Mutating a minibinder against a GCN5-related N-acetyltransferase

The target was a GCN5-related N-acetyltransferase from Eubacteriales: MEPVILRPFTVNDLPILKKWLYQDYILRWFEHPESWLGEAENKNGEFDFIHHFIVMDGGIPIGFCQYYDCYFAQEEWYEITSPGVTFSIDYLIGEPGCLRMGLGKAIIGELGRMVLEDAHGGEIIVQPDTKNKASCGVLEAAGYRFCEKQGYYYKELAAPSA

The starting design was an 87-residue minibinder: RRILELSGEAATLEEAAAATIEELRREGYRVVSLRRLIAAQRRGREAHRSVAILEAPDGARAALFMSALRLEDGRWRYRSVVRELPP

The predicted pose of the binder on its target:
């Protein structure tokens, strides 16, 4: 099986992203699909701090994901005082036939590598809906820990030892 | 890249927005567009976010991202970050 590849999102991907966002199993957790589409459409304007990707499996587009600097997103802004340190991620698997164990973990792993190696981030925080047991389980399998005090999952990033 | 951070407290969201716009004007920015994002609950606290495209004093494009969190006494704590955009 070929590895998952994340290629940069372009505005030509908006139609397939719209298709995916309006599927019931995605719409349930990705509320307000036009907001998600607007963020992706404005990736060269007010949302240029968000790095969007199409998830490819065997050359076939199967999902969407992103990472972004939490400092610029103004999420949890009281606790994030410097750019370049704390990032967040989102992903969805848009093709129902691709809902398989391990795919979400692979996407999260590659996003983590990009945050560490490409963006030089120090940590990732994620706050899925607590009722979304699948998303929570994937984060736990990927080594994220739940912070009860803050109410989100987090993972510190570290470069491998030499 | 230049980053400008603005913050404060206000009695209402309208006052927070007005204070932010006034500070941007004093810094020489012009608001090109402004729109509100869908309101949210953040750990039981009401949160509002806005985004804007700005023109910097030197004519460069910039982006504003503003957030406001409702405090327990009903006032709003807001924070805005302005960053330059590529040409």
């Amino acid at each position: 099986m070929e590895p998952v590849i994340l290629r940069p999102f372009t505005v030509n991907d908006l139609p397939i992203l719209k298709k995916w966002l309006y599927q019931d199993y995605i719409l349930r957790w990705f509320e307000h699909p036009e907001s998600w589409l607007g963020e992706a459409e404005n990736k060269n304007g007010e949302f240029d701090f968000i790095h969007h990707f199409i998830v490819m499996d065997g050359g076939i587009p199967i999902g969407f994901c992103q990472y972004y600097d939490c400092y610029f997103a103004q999420e949890e802004w009281y606790e994030i005082t410097s750019p370049g340190v704390t990032f967040s991620i989102d992903y969805l698997i848009g093709e129902p036939g691709c809902l398989r164990m391990g795919l979400g973990k692979a996407i999260i792993g590659e996003l983590g590598r990009m945050v560490l190696e490409d963006a030089h981030g120090g940590e990732i925080i994620v706050q899925p809906d607590t009722k979304n047991k699948a998303s929570c389980g994937v984060l736990e399998a990927a080594g994220y820990r739940f912070c009860e005090k803050q109410g989100y999952y987090y993972k510190e990033l570290a470069a491998p030892s030499a | 890249r230049r980053i400008l951070e603005l913050s404060g407290e206000a009695a209402t969201l309208e006052e927070a927005a007005a204070a932010t716009i006034e500070e941007l004007r004093r810094e020489g920015y012009r608001v090109v567009s402004l729109r509100r994002l869908i309101a949210a609950q953040r750990r039981g606290r009401e949160a509002h976010r806005s985004v804007a495209i700005l023109e910097a004093p030197d004519g460069a494009r910039a982006a504003l991202f503003m957030s406001a969190l409702r405090l327990e006494d009903g006032r709003w704590r807001y924070r805005s970050v302005v960053r330059e955009l590529p040409p």

All structures and binding outcomes here were predicted by computation, not measured.

The first candidate carried R43Q, F65A and M66L, and its predicted interface was far less stable than the starting design's. Binder F65, on strand 4, had rested against target F47, F49, A73 and Q74, while binder R43 had hydrogen-bonded to the target backbone at K149 and Q150. Binder M66 had no steady contact. No reliable pose emerged, but alanine probably left the aromatic patch uncovered.

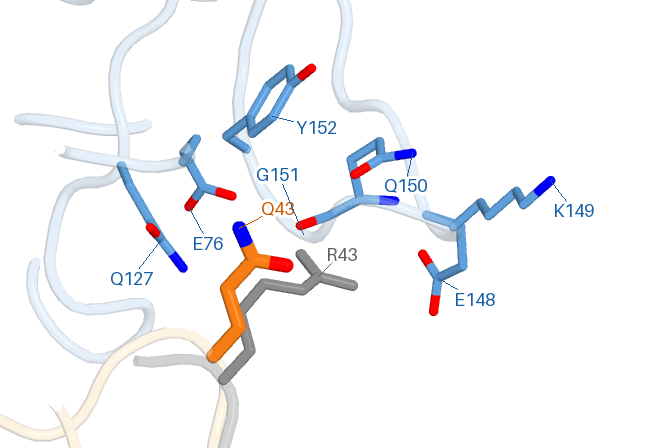
R43Q overlaid on the earlier pose near target K149 and Q150, with the old side chain gray, the new one orange and target residues blue. Throughout, dashed lines are the polar contacts of just the one model drawn; only those that persist from model to model count as bonds in the text.

For S67Y with R83H, the predicted outcome was a large loss of affinity. Binder S67 had touched target Q74. Binder R83, on strand 5, had hydrogen-bonded to the target's E46 backbone, formed a salt bridge with D48 and lain against F49 and F72. The variant could not be placed confidently. A shorter, mostly neutral histidine could hardly do all three jobs, though the bulky tyrosine may also have interfered.

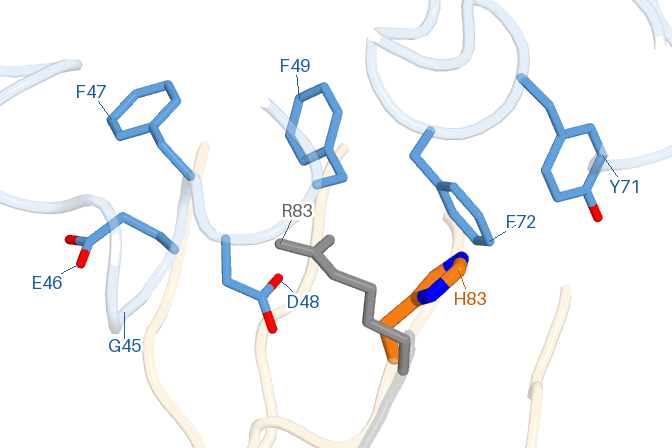
R83H overlaid on the earlier pose, near target E46, D48, F49 and F72.

With L37S and L71D, the complex was likely far looser than with the running best. Binder loop residue L37 had leaned on target F47, whereas binder L71 had no steady partner. The pose was uncertain, but serine would be a poor substitute for leucine against an aromatic ring.

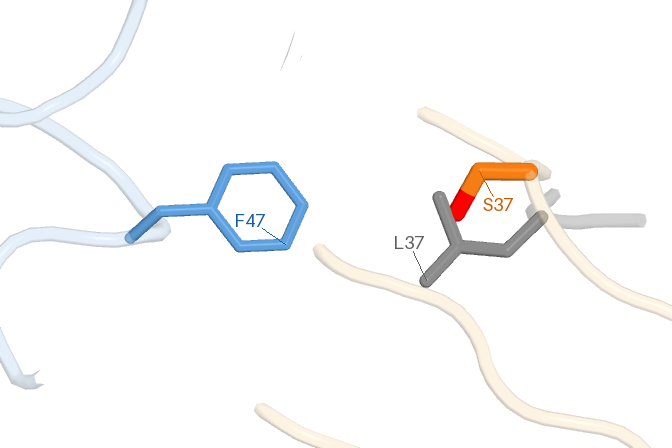
L37S overlaid on the earlier pose, beside target F47.

The I53T, R79L and P86Y variant's modelled grip was looser than before. On strand 3, binder T53 traded packing against target G45 and E46 for a hydrogen bond to E46. Binder L79 kept target Q74 but exchanged Y71 for W77, and binder position 86 still only grazed target D48. Removing an arginine near an acidic surface may have been the cost.

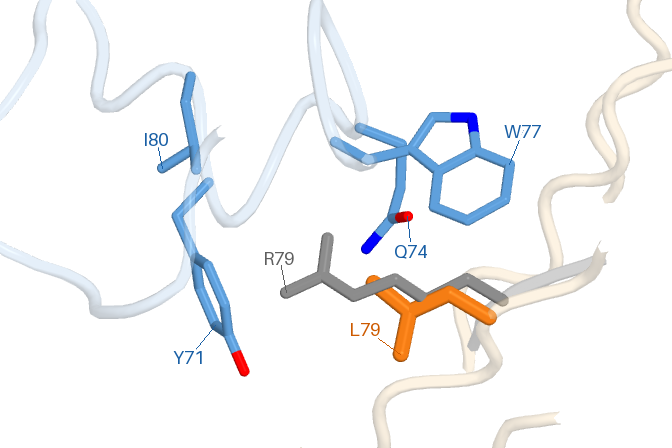
R79L among target Y71, Q74, W77 and I80.

After V51N and S67N, the predicted interface was much less stable. Binder V51, on strand 3, had sat against target E46 and F47, and binder S67 against target Q74. There was no dependable pose, but burying a polar amide in place of valine was plausibly unfavorable.

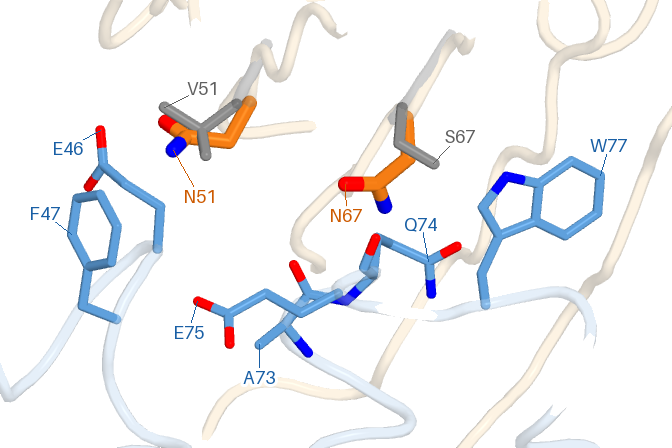
S67N and V51N overlaid on the earlier pose, near target E46, F47 and Q74.

For A63F, F65N and S67W, the prediction was a steep drop in affinity. These binder positions lined one face of strand 4, with A63 against target E46, F65 on the aromatic patch and S67 against target Q74. No convincing pose was found. The mutations presumably stripped the ring from the middle while crowding both flanks.

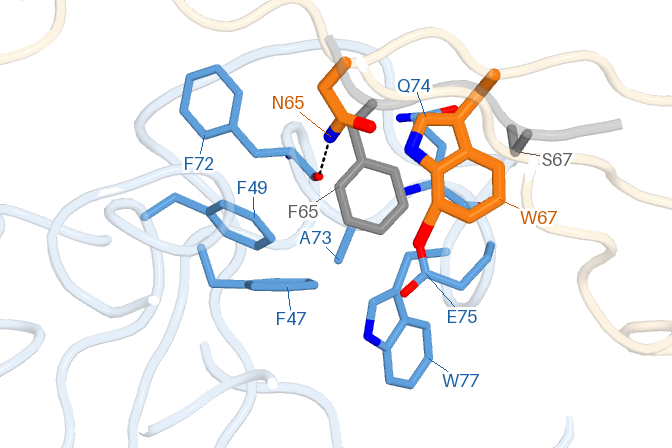
F65N and S67W near target F47, F49, A73 and Q74.

The binder bearing F65L, R77M and L85I was expected to form a far looser complex than the running best. Binder L85 had touched target G45 and D48, and binder R77 had no steady contact. Leucine at binder position 65 may have covered target F47 and F49 less well than a flat ring, but without a trustworthy pose the cause stayed open.

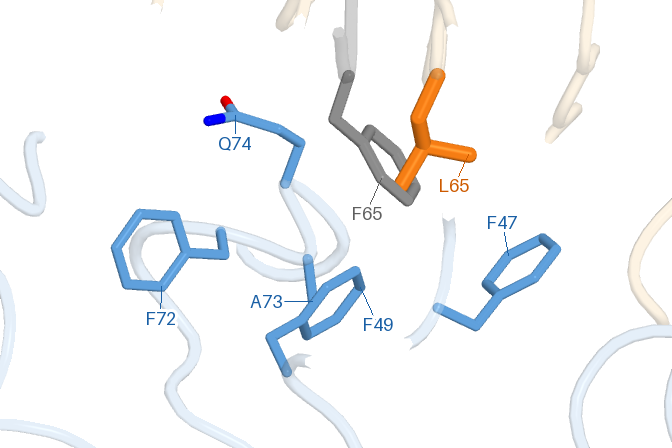
F65L facing target F47, F49 and A73.

With R42N, V51K and I53H, the predicted grip was much weaker. Binder loop residue R42 had formed a salt bridge with target E75, which neutral asparagine could not retain. Binder V51 and I53 had together covered target G45 through F47. The pose was unresolved, though larger, polar replacements plausibly fitted that stretch badly.

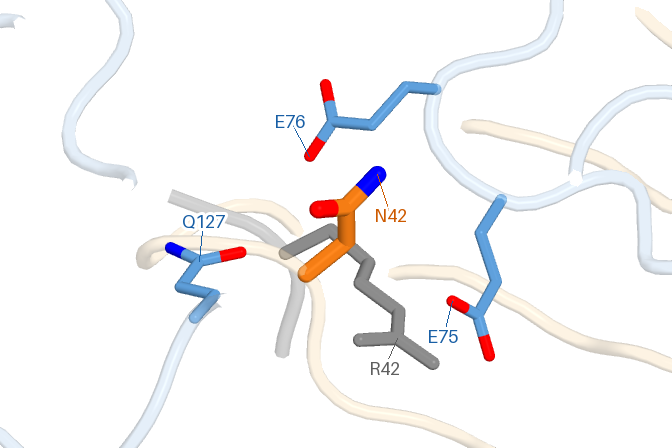
R42N overlaid on the earlier pose, near target E75, E76 and Q127.

After Q41E, I53T and S80A, the modelled interface was more stable, and this candidate became the running best. Binder T53 again hydrogen-bonded to target E46, while binder positions 41 and 80 had no steady contact before or after. A hydroxyl suits a carboxylate, so threonine was the likeliest contributor, although it was never tested alone. This suggested that the earlier loss alongside I53T came from R79L or P86Y.

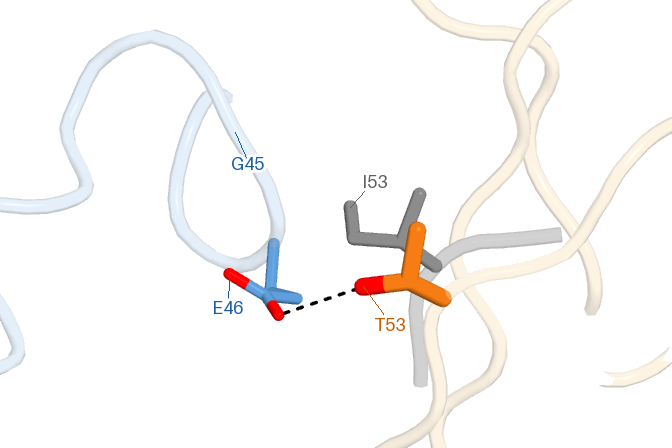
I53T beside target G45 and E46.

For I38P, A47G and A68F, the predicted outcome was a gain of affinity, and all three were carried forward. Binder P38 kept isoleucine's contact with target H32 and added S35. Binder positions 47 and 68, previously without steady partners, now brushed target E76. Proline may have stiffened its loop in a useful shape, but its share of the gain could not be separated.

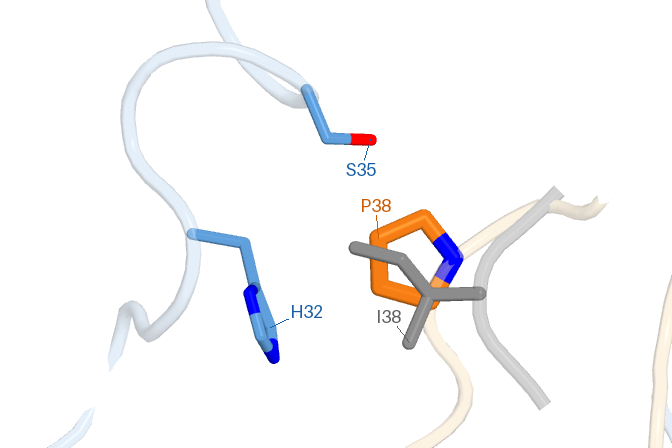
I38P beside target H32 and S35.

With I3N and A80D, the complex was likely much looser than with the running best. Binder I3, on strand 1, had nestled against target Y71 and F72, which asparagine scarcely reached. Binder position 80 lost a faint contact with target Q74. Elsewhere, binder S67 and R79 gained packing against target Q74, but binder T53 lost its hydrogen bond and F65 parted from target E46 and Q74. The two target rings probably needed a nonpolar partner.

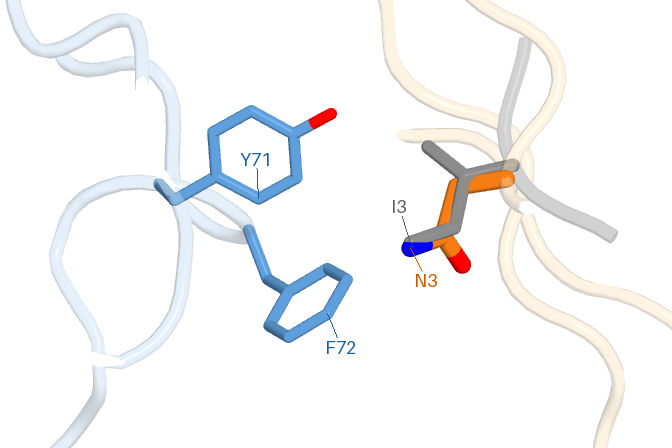
I3N beside target Y71 and F72.

The G47Y, S67H and L85H variant's computed grip was far looser. In the running best, binder S67 hydrogen-bonded to the backbone of target Q74 and lay against E76. Binder G47 skimmed that same glutamate, and binder L85 met target G45. The variant had no reliable placement, but rings at 47 and 67 may have overfilled a close approach.

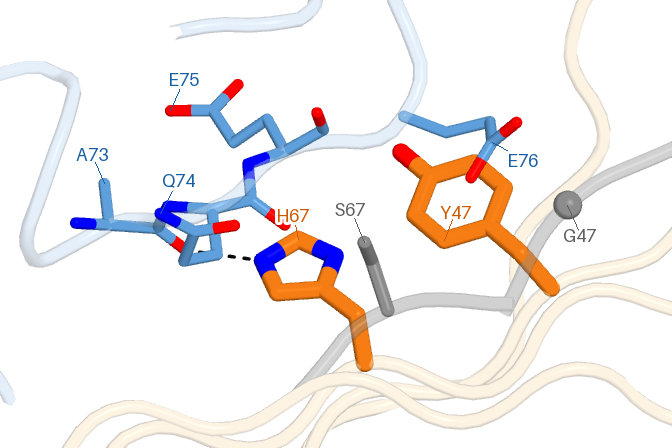
S67H and G47Y near target Q74, E75 and E76.

After E5M and S7R, the predicted interface was more stable, making this the running best. On strand 1, binder M5 gave up glutamate's hydrogen bond to target Y71, kept the packing against that ring and added T81. Binder R7 just reached target T81, while binder F65 lost contact with target Q74. Methionine's flexible nonpolar chain may have helped, as may the pair's shift toward positive charge near an acidic site.

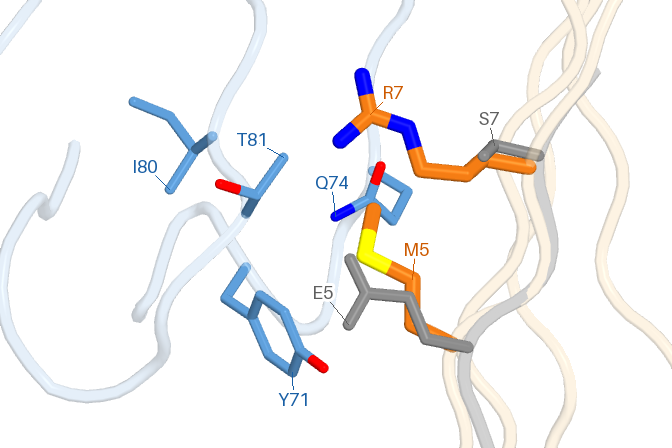
E5M and S7R near target Y71 and T81.

For R42H, S67G and V81F, the prediction was a large fall in affinity. Binder R42 had by now settled against target W77 and Q127, and binder V81, on strand 5, lay against target Y71 and Q74. No pose was convincing. Glycine lacked serine's hydroxyl, histidine lacked arginine's reach, and phenylalanine may have been too large for valine's place.

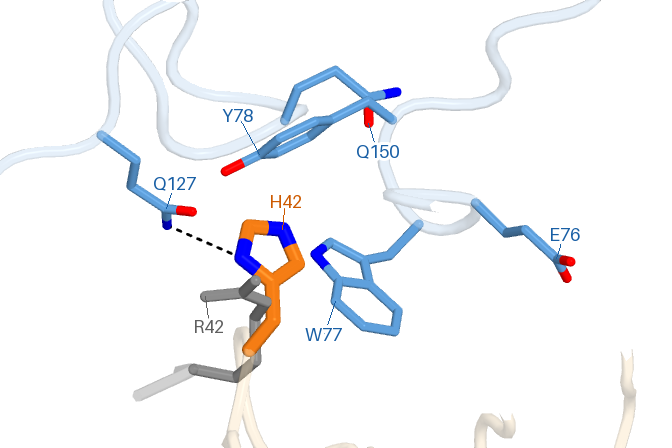
R42H near target E76, W77 and Q127.

The binder bearing F65L, S67G and R77M was expected to form a far looser complex. Binder L65 kept target F47, F49 and A73 but lost E46, and binder G67 lost the hydrogen bond to target Q74. Binder R77 had acquired a salt bridge with target E79, whereas methionine merely grazed target Y78. The pose shifted, making new contacts with target Q127, Q74 and E46 but pulling binder I3 and M5 off target Y71. The new contacts apparently could not repay those losses.

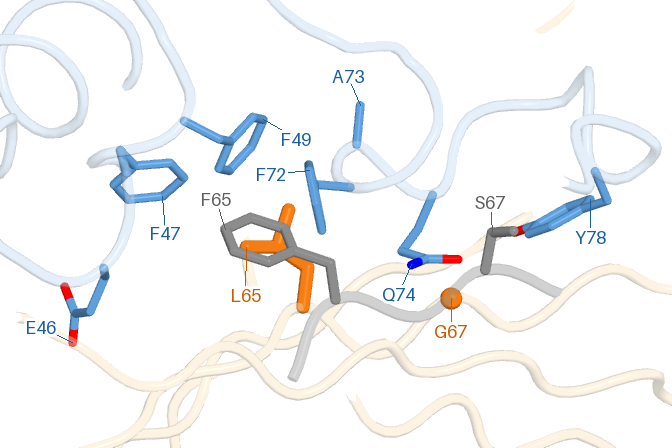
F65L and S67G near target F47, F49, A73 and Q74.

With M5P and A39P, the modelled grip was much looser. Binder P5 lost target T81 and hardly met Y71, and binder P39 lost alanine's slight contact with target E76. Binder T53 also lost its hydrogen bond, although binder S67 gained packing against target Q74. Proline lacks a backbone amide hydrogen and may have distorted strand 1.

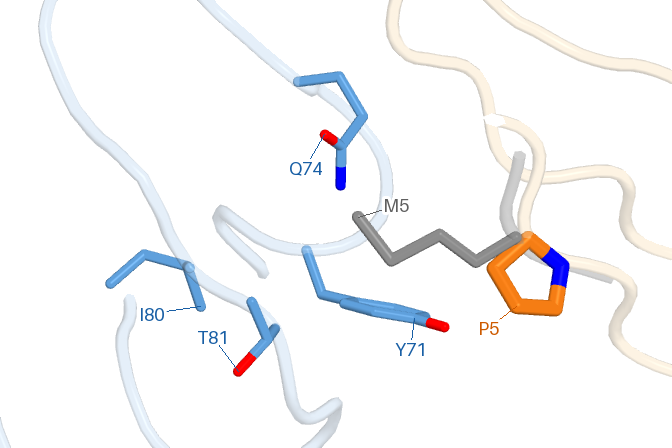
M5P near target Y71 and T81.

After R7Q, R35F and V81F, the predicted interface was far less stable. Binder R35, on strand 2, had formed a salt bridge with target E46, which phenylalanine could not replace, and binder R7 had lightly touched target T81. The pose was uncertain, but losing two positive charges and crowding target Y71 and Q74 with binder F81 were both plausible causes.

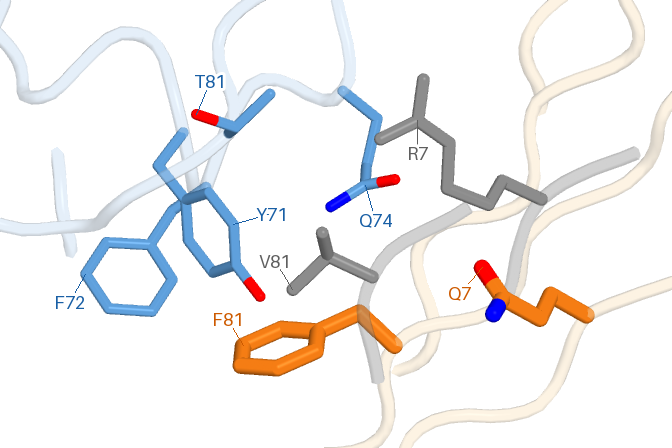
V81F and R7Q near target Y71, Q74 and T81.

The best design overall was the candidate that added E5M and S7R to the retained I38P, Q41E, A47G, I53T, A68F and S80A. It was predicted to bind far better than the start, with a confidently modelled interface: RRILMLRGEAATLEEAAAATIEELRREGYRVVSLRRLPAAERRGREGHRSVATLEAPDGARAALFMSFLRLEDGRWRYRAVVRELPP

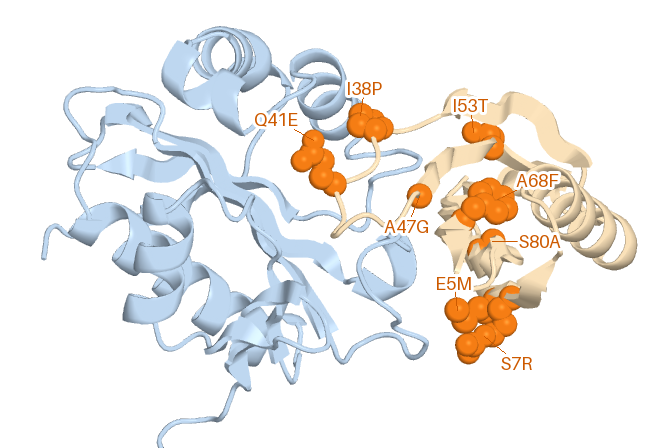
The final complex, with the target pale blue, the binder pale orange and side chains that differ from the start as orange spheres.

The predictions favored nonpolar cover for the target's aromatic residues: binder F65 over target F47 and F49, binder L37 beside target F47, and binder I3, M5 and V81 around target Y71. They also favored binder arginines at 35, 77 and 83, paired with target E46, E79 and D48 respectively, with binder R43 and R49 reaching the target backbone. Small hydroxyl side chains suited binder positions 53 and 67, bonding to target E46 and the Q74 backbone, and proline suited the binder loop at 38.

Because mutations always came in groups, the things to avoid remained inferences. The predictions disfavored binders that lost the ring at 65, replaced serine at 67, put polar residues at 3, 37 or 51, enlarged 63 or 81, placed proline in strand 1, or gave up the arginines facing the target's acidic side chains.